Side-chain requirements of a minibinder against a Sporomusa ThiS family protein

The surface covered by the binder ran across the β-strands of a ThiS family protein from Sporomusa and onto its glycine-rich C-terminal tail. It combined exposed nonpolar side chains with a border of arginine and lysine. The binder was a helical miniprotein of 73 residues. All structures were computed, and every effect on binding was inferred from those models without any measurement.

The target sequence was: MVLEVRLFATLRNYFPDKPGGVLSMEAAEGSTIDELIARLPLNPDEIKIIMVNGVQAQPGQALKSGDRVGLFPPVGGG

The starting binder sequence was: SPDRITEEEYDEGLELAEKAIRYAEEGKKASRRMIREARRILRRFEEFEDRPEHSEFVRRIVSILRNFLASNQ

The two are predicted to dock like this:
Amino acid sequence: MVLEVRLFATLRNYFPDKPGGVLSMEAAEGSTIDELIARLPLNPDEIKIIMVNGVQAQPGQALKSGDRVGLFPPVGGG
Amino acid sequence: SPDRITEEEYDEGLELAEKAIRYAEEGKKASRRMIREARRILRRFEEFEDRPEHSEFVRRIVSILRNFLASNQ
């Protein structure tokens, strides 16, 4: 399946060549959000809010083809 | 938009809150434009401050922007 992943705020800095921080990712059917995040070149502790299709989601949530995943960092870095 | 903060609104609020923190840490003075944007964003986020789906994240941004505005009077 193919997913859109969008990195928001300072997370965009991990992919400076991607306009708007938007990536296309391929994943096995039934992959979860946390499995997807583990493939990204970022520290998972830098993700505070996960959204799927504009609605907050849980890391164990299974994804479907065409889903749009949004990732937001914590406020204040840390 | 009317029933939840959009991803774009979260992005905007988060970036401004981070900038406000940096300004306080660096001792920078906020511009009039930055103060206007902080007021606009704060008013929007306050509408959702007590809603359960994003309340902690929203409250954090609200708190940062309130402190920023108080410090830049």

In the starting model, the binder's first helix laid Glu7, Tyr10, Asp11 and Leu14 across a patch that included target Phe8, Met51 and Phe72. Its acidic residues paired with target Arg6, Arg12 and Arg68. From the third helix, binder Phe57, Arg60, Ile61 and Ile64 gathered around target Val75, while binder Glu56 paired with target Lys48. Each step made one or more replacements in the running best and was compared with it.

The first step, E53Q, was predicted to be neutral. Binder Glu53, in the loop before the third helix, only grazed target Gln56, and glutamine did the same. Its charge apparently mattered little in this setting, and the starting design was retained.

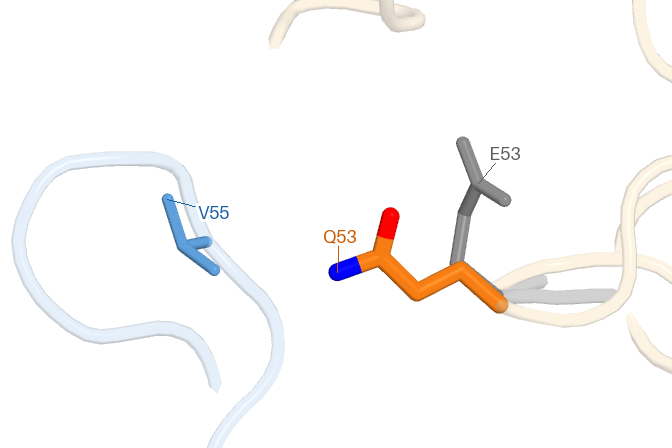
E53Q near target Val55, with the old side chain in gray, the new one in orange and target residues in blue. Dashes in these pictures mark polar contacts in a single prediction; the text goes by what most predictions agree on, which may be fewer bonds.

With H54N in step 2, predicted affinity rose. Histidine at this binder loop position had scarcely reached target Gln56, whereas asparagine rested against it and formed hydrogen bonds through both side chain and backbone. A compact amide can donate and accept hydrogen bonds, which probably suited the glutamine opposite. This variant became the running best.

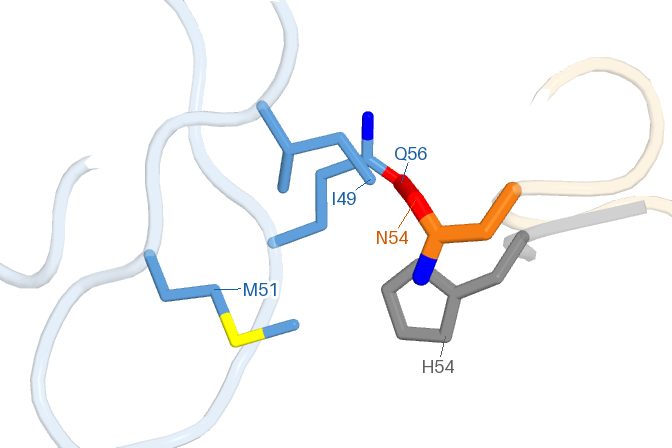
H54N with target Ile49, Met51 and Gln56.

Step 3, K29R/E53Q, weakened the modelled interaction. Binder loop position 29 had no lasting target contact as lysine or arginine, and Gln53 brushed target Val55 in place of Gln56. Binder Asn54 lost a hydrogen bond to target Gln56, a possible cause that could not be assigned to either replacement.

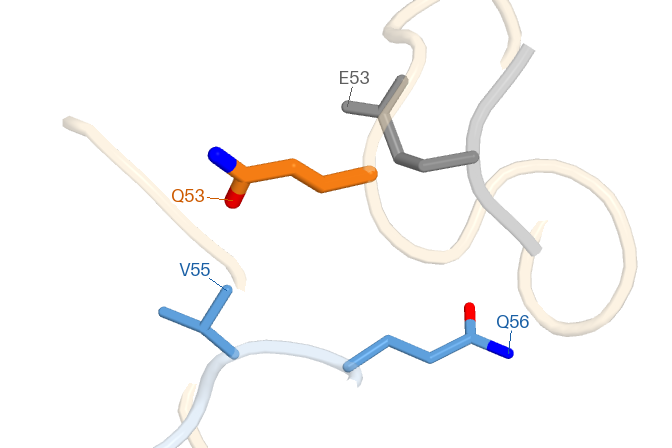
E53Q with target Val55 and Gln56.

N54Y/I61V, in step 4, was predicted to be deleterious. Tyrosine gave up the hydrogen bonds of binder Asn54 and made only glancing contact with target Gln56. In the third helix, the shorter Val61 drew back from target Val75. Either loss could have contributed.

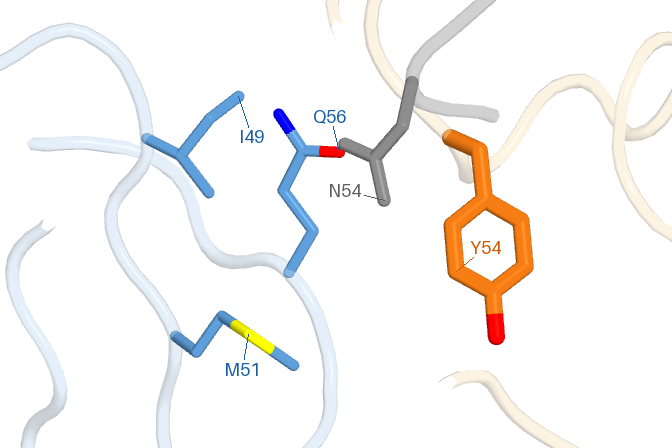
N54Y with target Ile49, Met51 and Gln56.

Predicted affinity fell with F57W in step 5. Binder Phe57 had nestled against target Lys48, Ile49, Pro74 and Val75, but tryptophan kept only Ile49. Binder Asn54 also loosened from target Gln56, and binder Glu56 lost its salt bridge to target Lys48. The larger ring seemed to fit poorly and unsettle its neighbours.

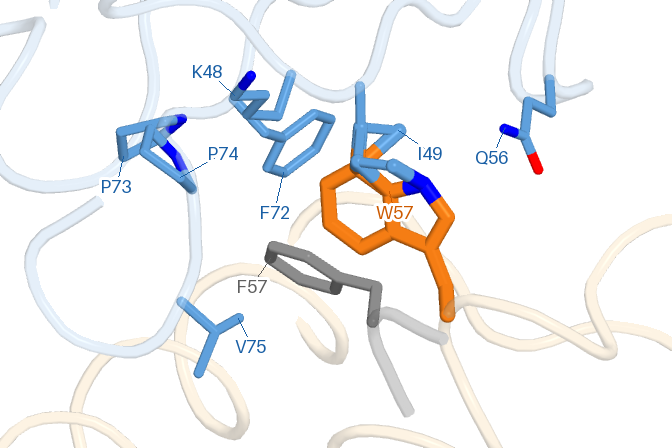
F57W with target Lys48, Ile49, Pro74 and Val75.

In step 6, Y10F/A17Q gave a weaker modelled interaction. Both replacements lay in the binder's first helix. Phenylalanine preserved the packing of Tyr10 on target Met51 and Phe72, and Gln17 bonded to the backbone of target Gly76, where alanine had just skimmed Val75. Binder Leu14 and Ile21 gained packing too, but the salt bridge from binder Glu56 to target Lys48 disappeared. Added contacts thus did not guarantee a better prediction.

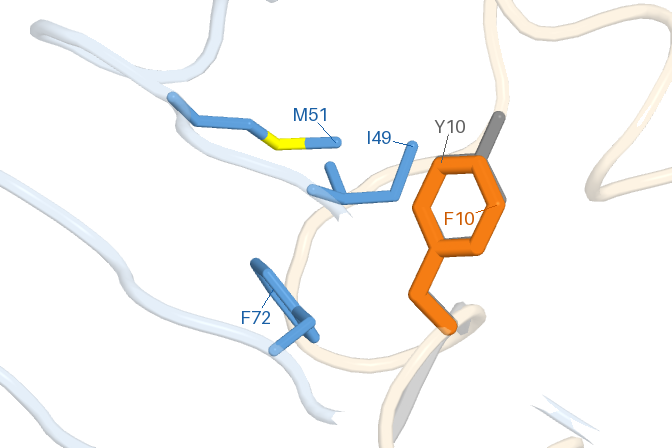
Y10F with target Ile49, Met51 and Phe72.

R4Y was predicted to be deleterious in step 7. Near the binder's N-terminus, Arg4 had lightly touched target Gly54 and Val55, and tyrosine grazed only Gly54. The larger changes lay further along the chain, where binder Glu8 lost its salt bridge to target Arg6 and binder Asp11 lost its bonds to target Ala9 and Arg12. Arginine may have helped to position this acidic stretch.

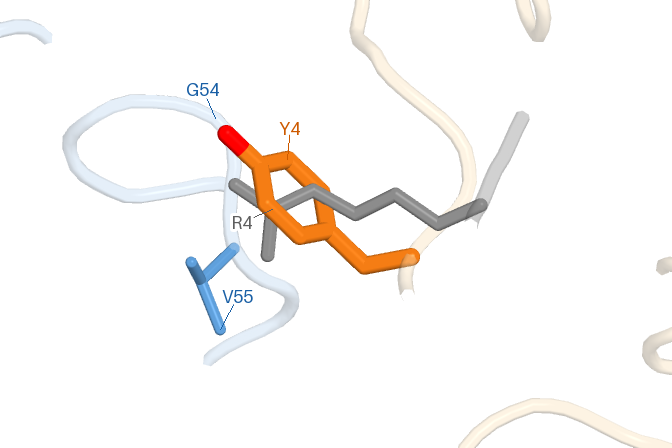
R4Y with target Gly54 and Val55.

Step 8 combined E53Q/F57W, and predicted affinity fell. This time binder Trp57 retained the packing partners of phenylalanine, while Gln53 made no persistent contact. Binder Leu14 shifted from target Pro73 to Phe72, and binder Asn54 again lost packing and a hydrogen bond with target Gln56. Even when accommodated, tryptophan appeared to disturb the preceding loop.

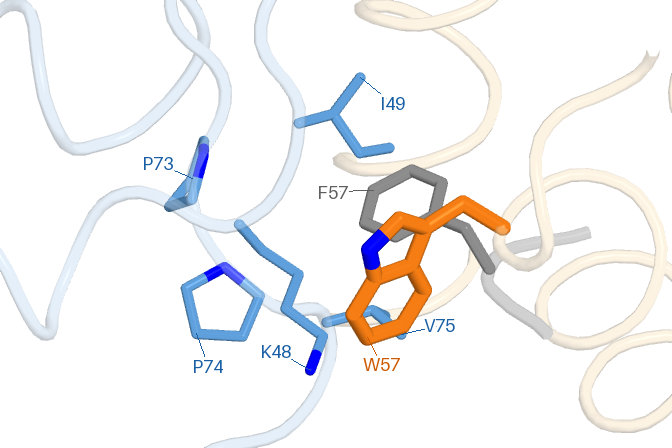
F57W with target Lys48, Ile49, Pro73, Pro74 and Val75.

The modelled interaction grew stronger with E37R/R51G in step 9. Neither binder position 37, in the second helix, nor position 51, in the following loop, contacted the target steadily before or after, so direct contacts did not explain the gain. Glycine might have eased the loop's turn, or arginine altered the binder's charge balance. Both were carried forward in the new running best, in which binder Glu53 lay against target Gln56 and bonded to its backbone.

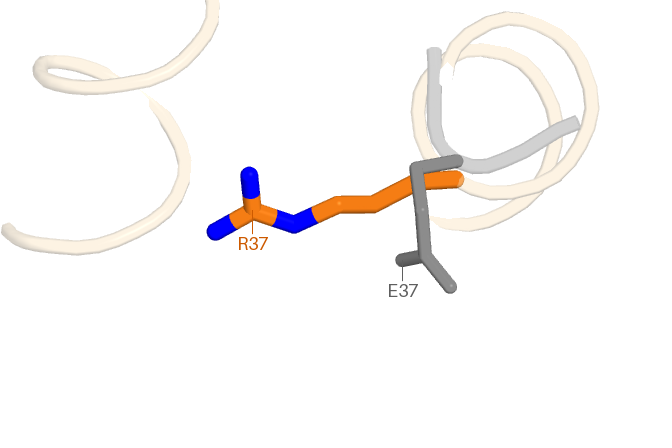
E37R, with no target residue close enough to be drawn.

For E25R/E53I, step 10, the predicted effect was deleterious. Binder position 25, in the first helix, stayed clear of the target. Ile53 still leaned on target Gln56, but its hydrocarbon side chain could not reproduce the hydrogen bond of glutamate. That loss was a plausible cause, although an indirect effect of Arg25 remained possible.

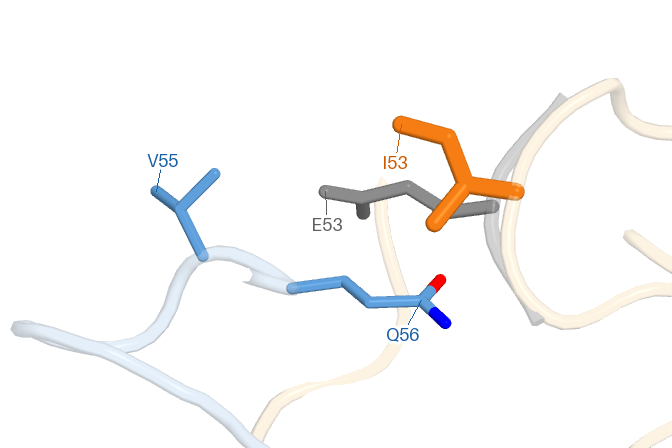
E53I with target Val55 and Gln56.

Step 11 tested I61V alone, and the modelled interaction became weaker. Binder Val61 still met target Val75, while binder Asp11 lost its hydrogen bond to the backbone of target Ala9. Together with step 4, this suggested that the extra carbon of isoleucine helped to seat the binder on the target's tail.

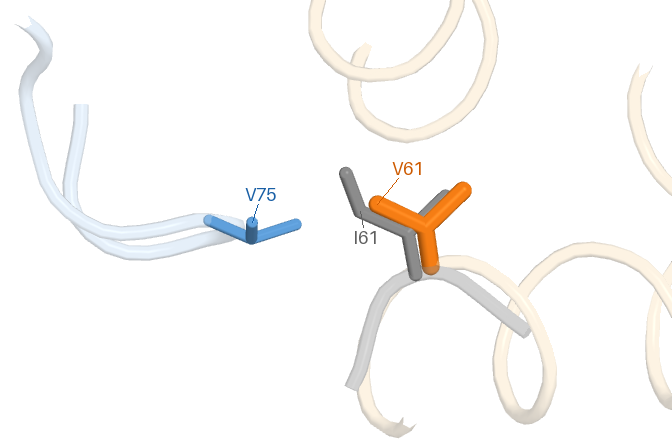
I61V with target Val75.

Predicted affinity fell steeply with I21F/R60P in step 12. Binder position 21, in the first helix, merely exchanged a faint contact with target Gly76 for one with Gly78. Pro60 touched target Val75 as arginine had, but proline lacks the backbone hydrogen that a helix needs. Distortion of the third helix would fit the changes nearby: binder Phe57 gained contact with target Gln56, while binder Glu53 and Asn54 lost contacts with target Gln56 and Ile49. A contribution from Phe21 could not be excluded.

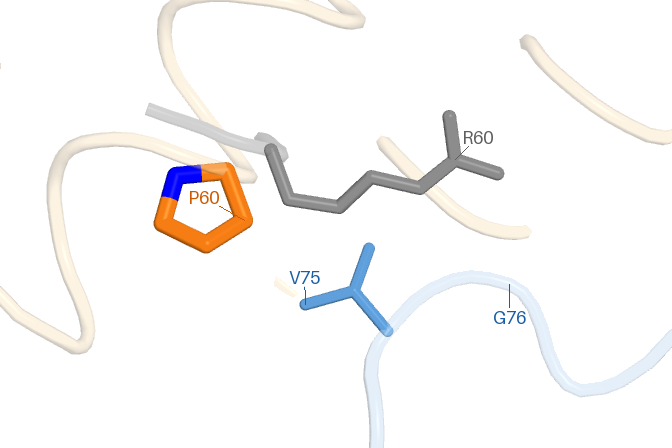
R60P with target Val75 and Gly76.

E7Q/L14M, in step 13, was predicted to be strongly deleterious. Binder Glu7 had lain against target Phe8, Met51, Gly54 and Phe72 while pairing with Arg68, and binder Leu14 had covered target Ala9, Pro73 and Val75. The variant could not be placed reliably, so its contacts were unknown. Glutamine would have removed the salt bridge, and methionine would have substituted a more flexible chain, but their effects were not separable.

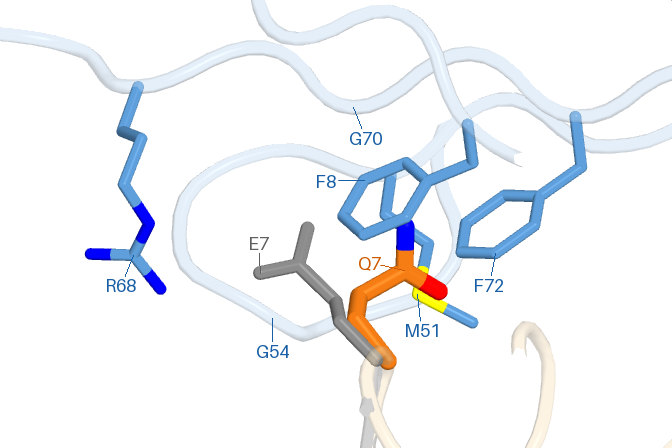
E7Q, laid onto the earlier design's pose, with target Phe8, Met51, Arg68 and Phe72.

Step 14 applied F57W to the updated running best and weakened the modelled interaction. As in step 5, binder Trp57 kept only target Ile49, and binder Glu56 parted from target Lys48. Binder Glu53 and Asn54 also lost packing. The recurrence supported a preference for the smaller ring.

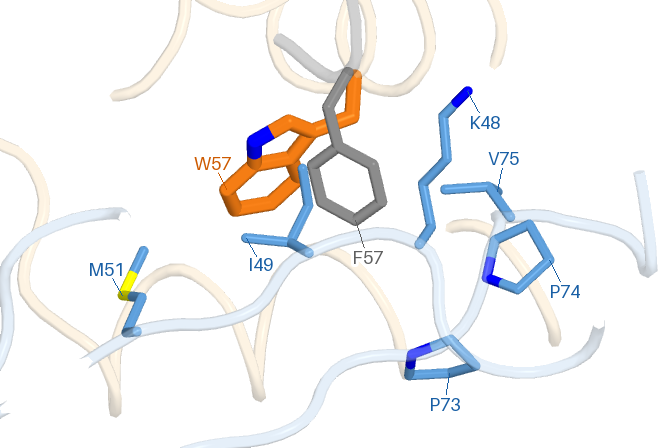
F57W with target Lys48, Ile49, Pro74 and Val75.

With R4E in step 15, predicted affinity dropped sharply. Binder Glu4 skimmed target Gly54 and Val55 just as arginine had, and the loss of packing between binder Glu53 and target Gln56 hardly explained so large a change. Since tyrosine had also fared poorly, a positive charge here may have steadied the acidic start of the binder's first helix, which another carboxylate would strain.

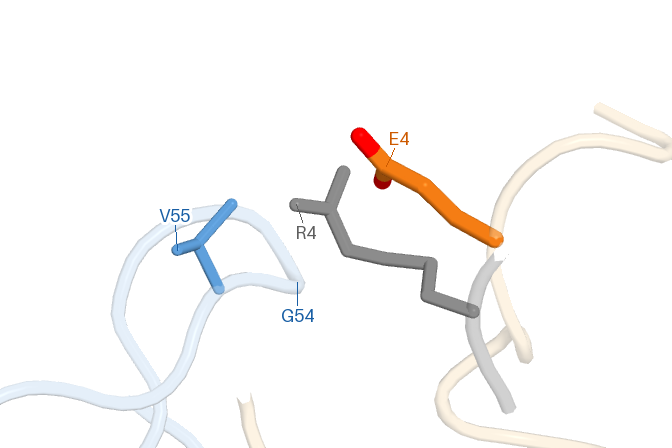
R4E with target Gly54 and Val55.

Step 16, D11A/E53R, was predicted to be deleterious. Binder Ala11 still touched target Phe8, but without a carboxylate it could neither bond to the backbone of target Ala9 nor pair with Arg12. Binder Arg53 surrendered glutamate's hydrogen bond and close contact with target Gln56. Binder Asn54 also lost its backbone bond to that residue, and binder Ile64 left target Val75. With polar contacts removed at both sites, neither replacement could be singled out.

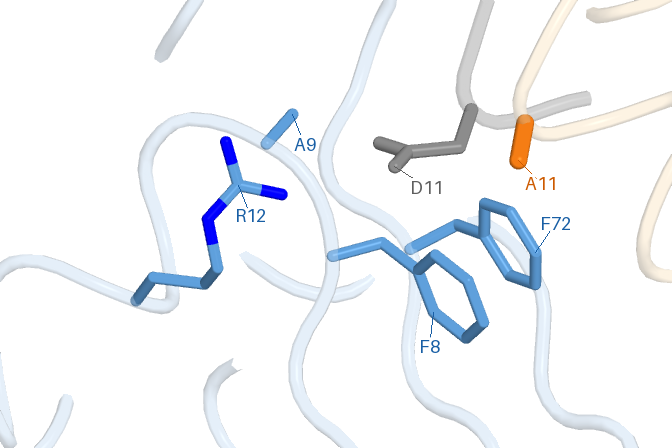
D11A with target Phe8, Ala9, Arg12 and Phe72.

The modelled interaction became far weaker with E7I/N54Q in step 17, and no dependable binding arrangement emerged. Isoleucine at binder position 7 could not pair with target Arg68. Glutamine lengthened the amide with which binder Asn54 had engaged target Ile49 and Gln56, possibly spoiling its geometry as well.

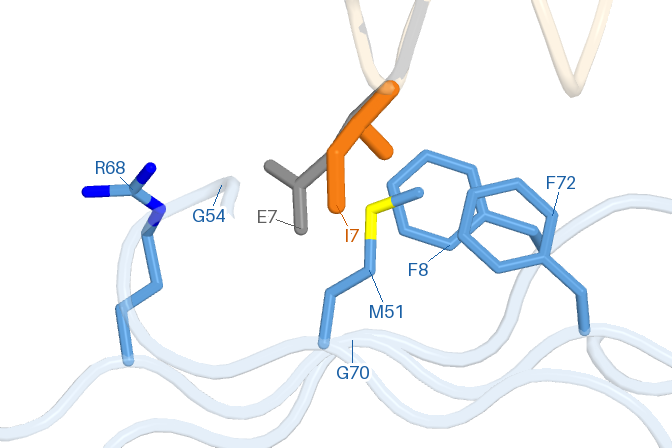
E7I, laid onto the earlier design's pose, with target Phe8, Met51, Arg68 and Phe72.

In step 18, E7P caused a large fall in predicted affinity, again leaving the binder's position uncertain. Proline removed both the charge and the reach of binder Glu7, and may also have altered the start of the helix. Glutamine, isoleucine and proline all lacked the carboxylate that met target Arg68, which pointed to that salt bridge as an anchor, although only proline was tested alone.

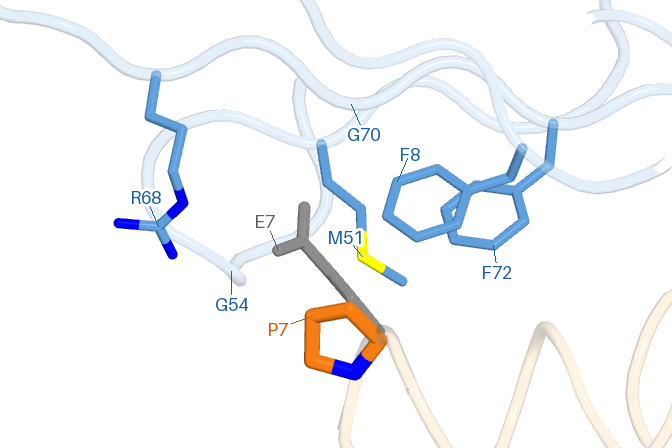
E7P, laid onto the earlier design's pose, with target Phe8, Met51, Arg68 and Phe72.

L14I/A30G was predicted to be beneficial in step 19. Binder Ile14 kept leucine's contacts with target Ala9, Pro73 and Val75 and added Phe72, while binder loop position 30 remained off the interface. Binder Tyr10 gained target Ile49, and binder Glu15 packed on target Ala9 and paired with Arg12. Meanwhile, binder Glu53 and Asn54 relinquished part of their hold on target Gln56. Isoleucine's branching may have seated the first helix better, though Gly30 could have contributed indirectly. The variant became the running best.

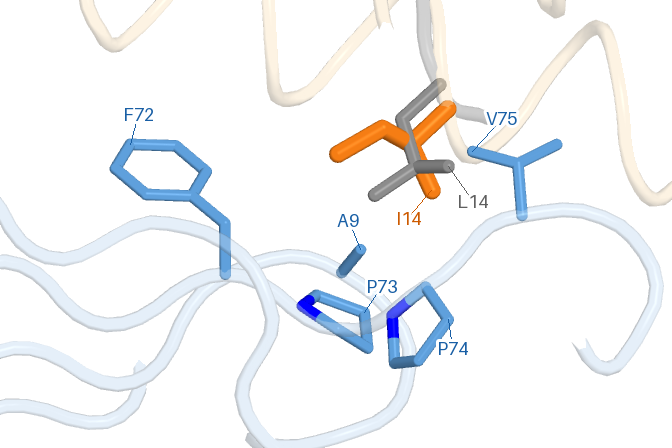
L14I with target Ala9, Phe72, Pro73, Pro74 and Val75.

This design, carrying L14I/A30G/E37R/R51G/H54N, was the best overall. Its predicted binding was far stronger than that of the start, and its interface was modelled with confidence.

Its sequence was: SPDRITEEEYDEGIELAEKAIRYAEEGKKGSRRMIRRARRILRRFEEFEDGPENSEFVRRIVSILRNFLASNQ

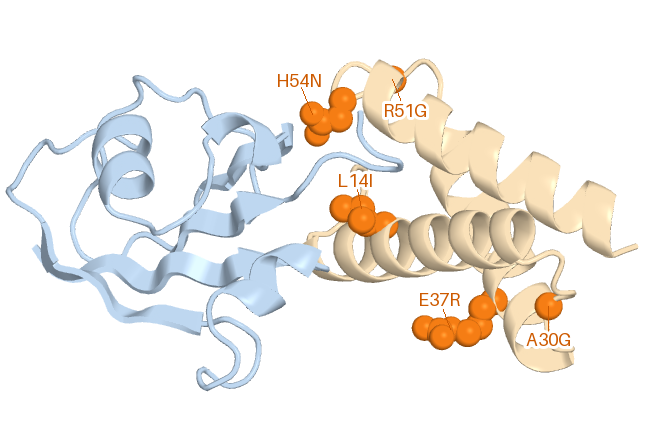
The whole final complex, with the target in pale blue, the binder in pale orange and side chains differing from the start as orange spheres.

Taken together, the predictions favored a binder whose first helix combined acidic anchors with close nonpolar packing. Glutamate at binder position 7 spanned the patch around target Phe8, Met51 and Phe72 and paired with Arg68. Binder Glu8, Asp11 and Glu15 complemented target Arg6 and Arg12, and binder Glu18 bonded to the backbone of target Gly76. An aromatic residue at binder position 10 and a branched aliphatic one at 14 covered the nonpolar surface. In the third helix, the models preferred phenylalanine at 57 and isoleucine at 61, which joined Arg60 around target Val75. The preceding loop did best with a compact amide at 54, facing target Gln56.

The predictions argued against replacing binder Glu7 or the peripheral Arg4, enlarging Phe57 to tryptophan, or shortening Ile61 to valine. On the less direct evidence of paired replacements, they also discouraged proline within the third helix and the removal of hydrogen-bonding side chains at binder positions 11, 53 and 54.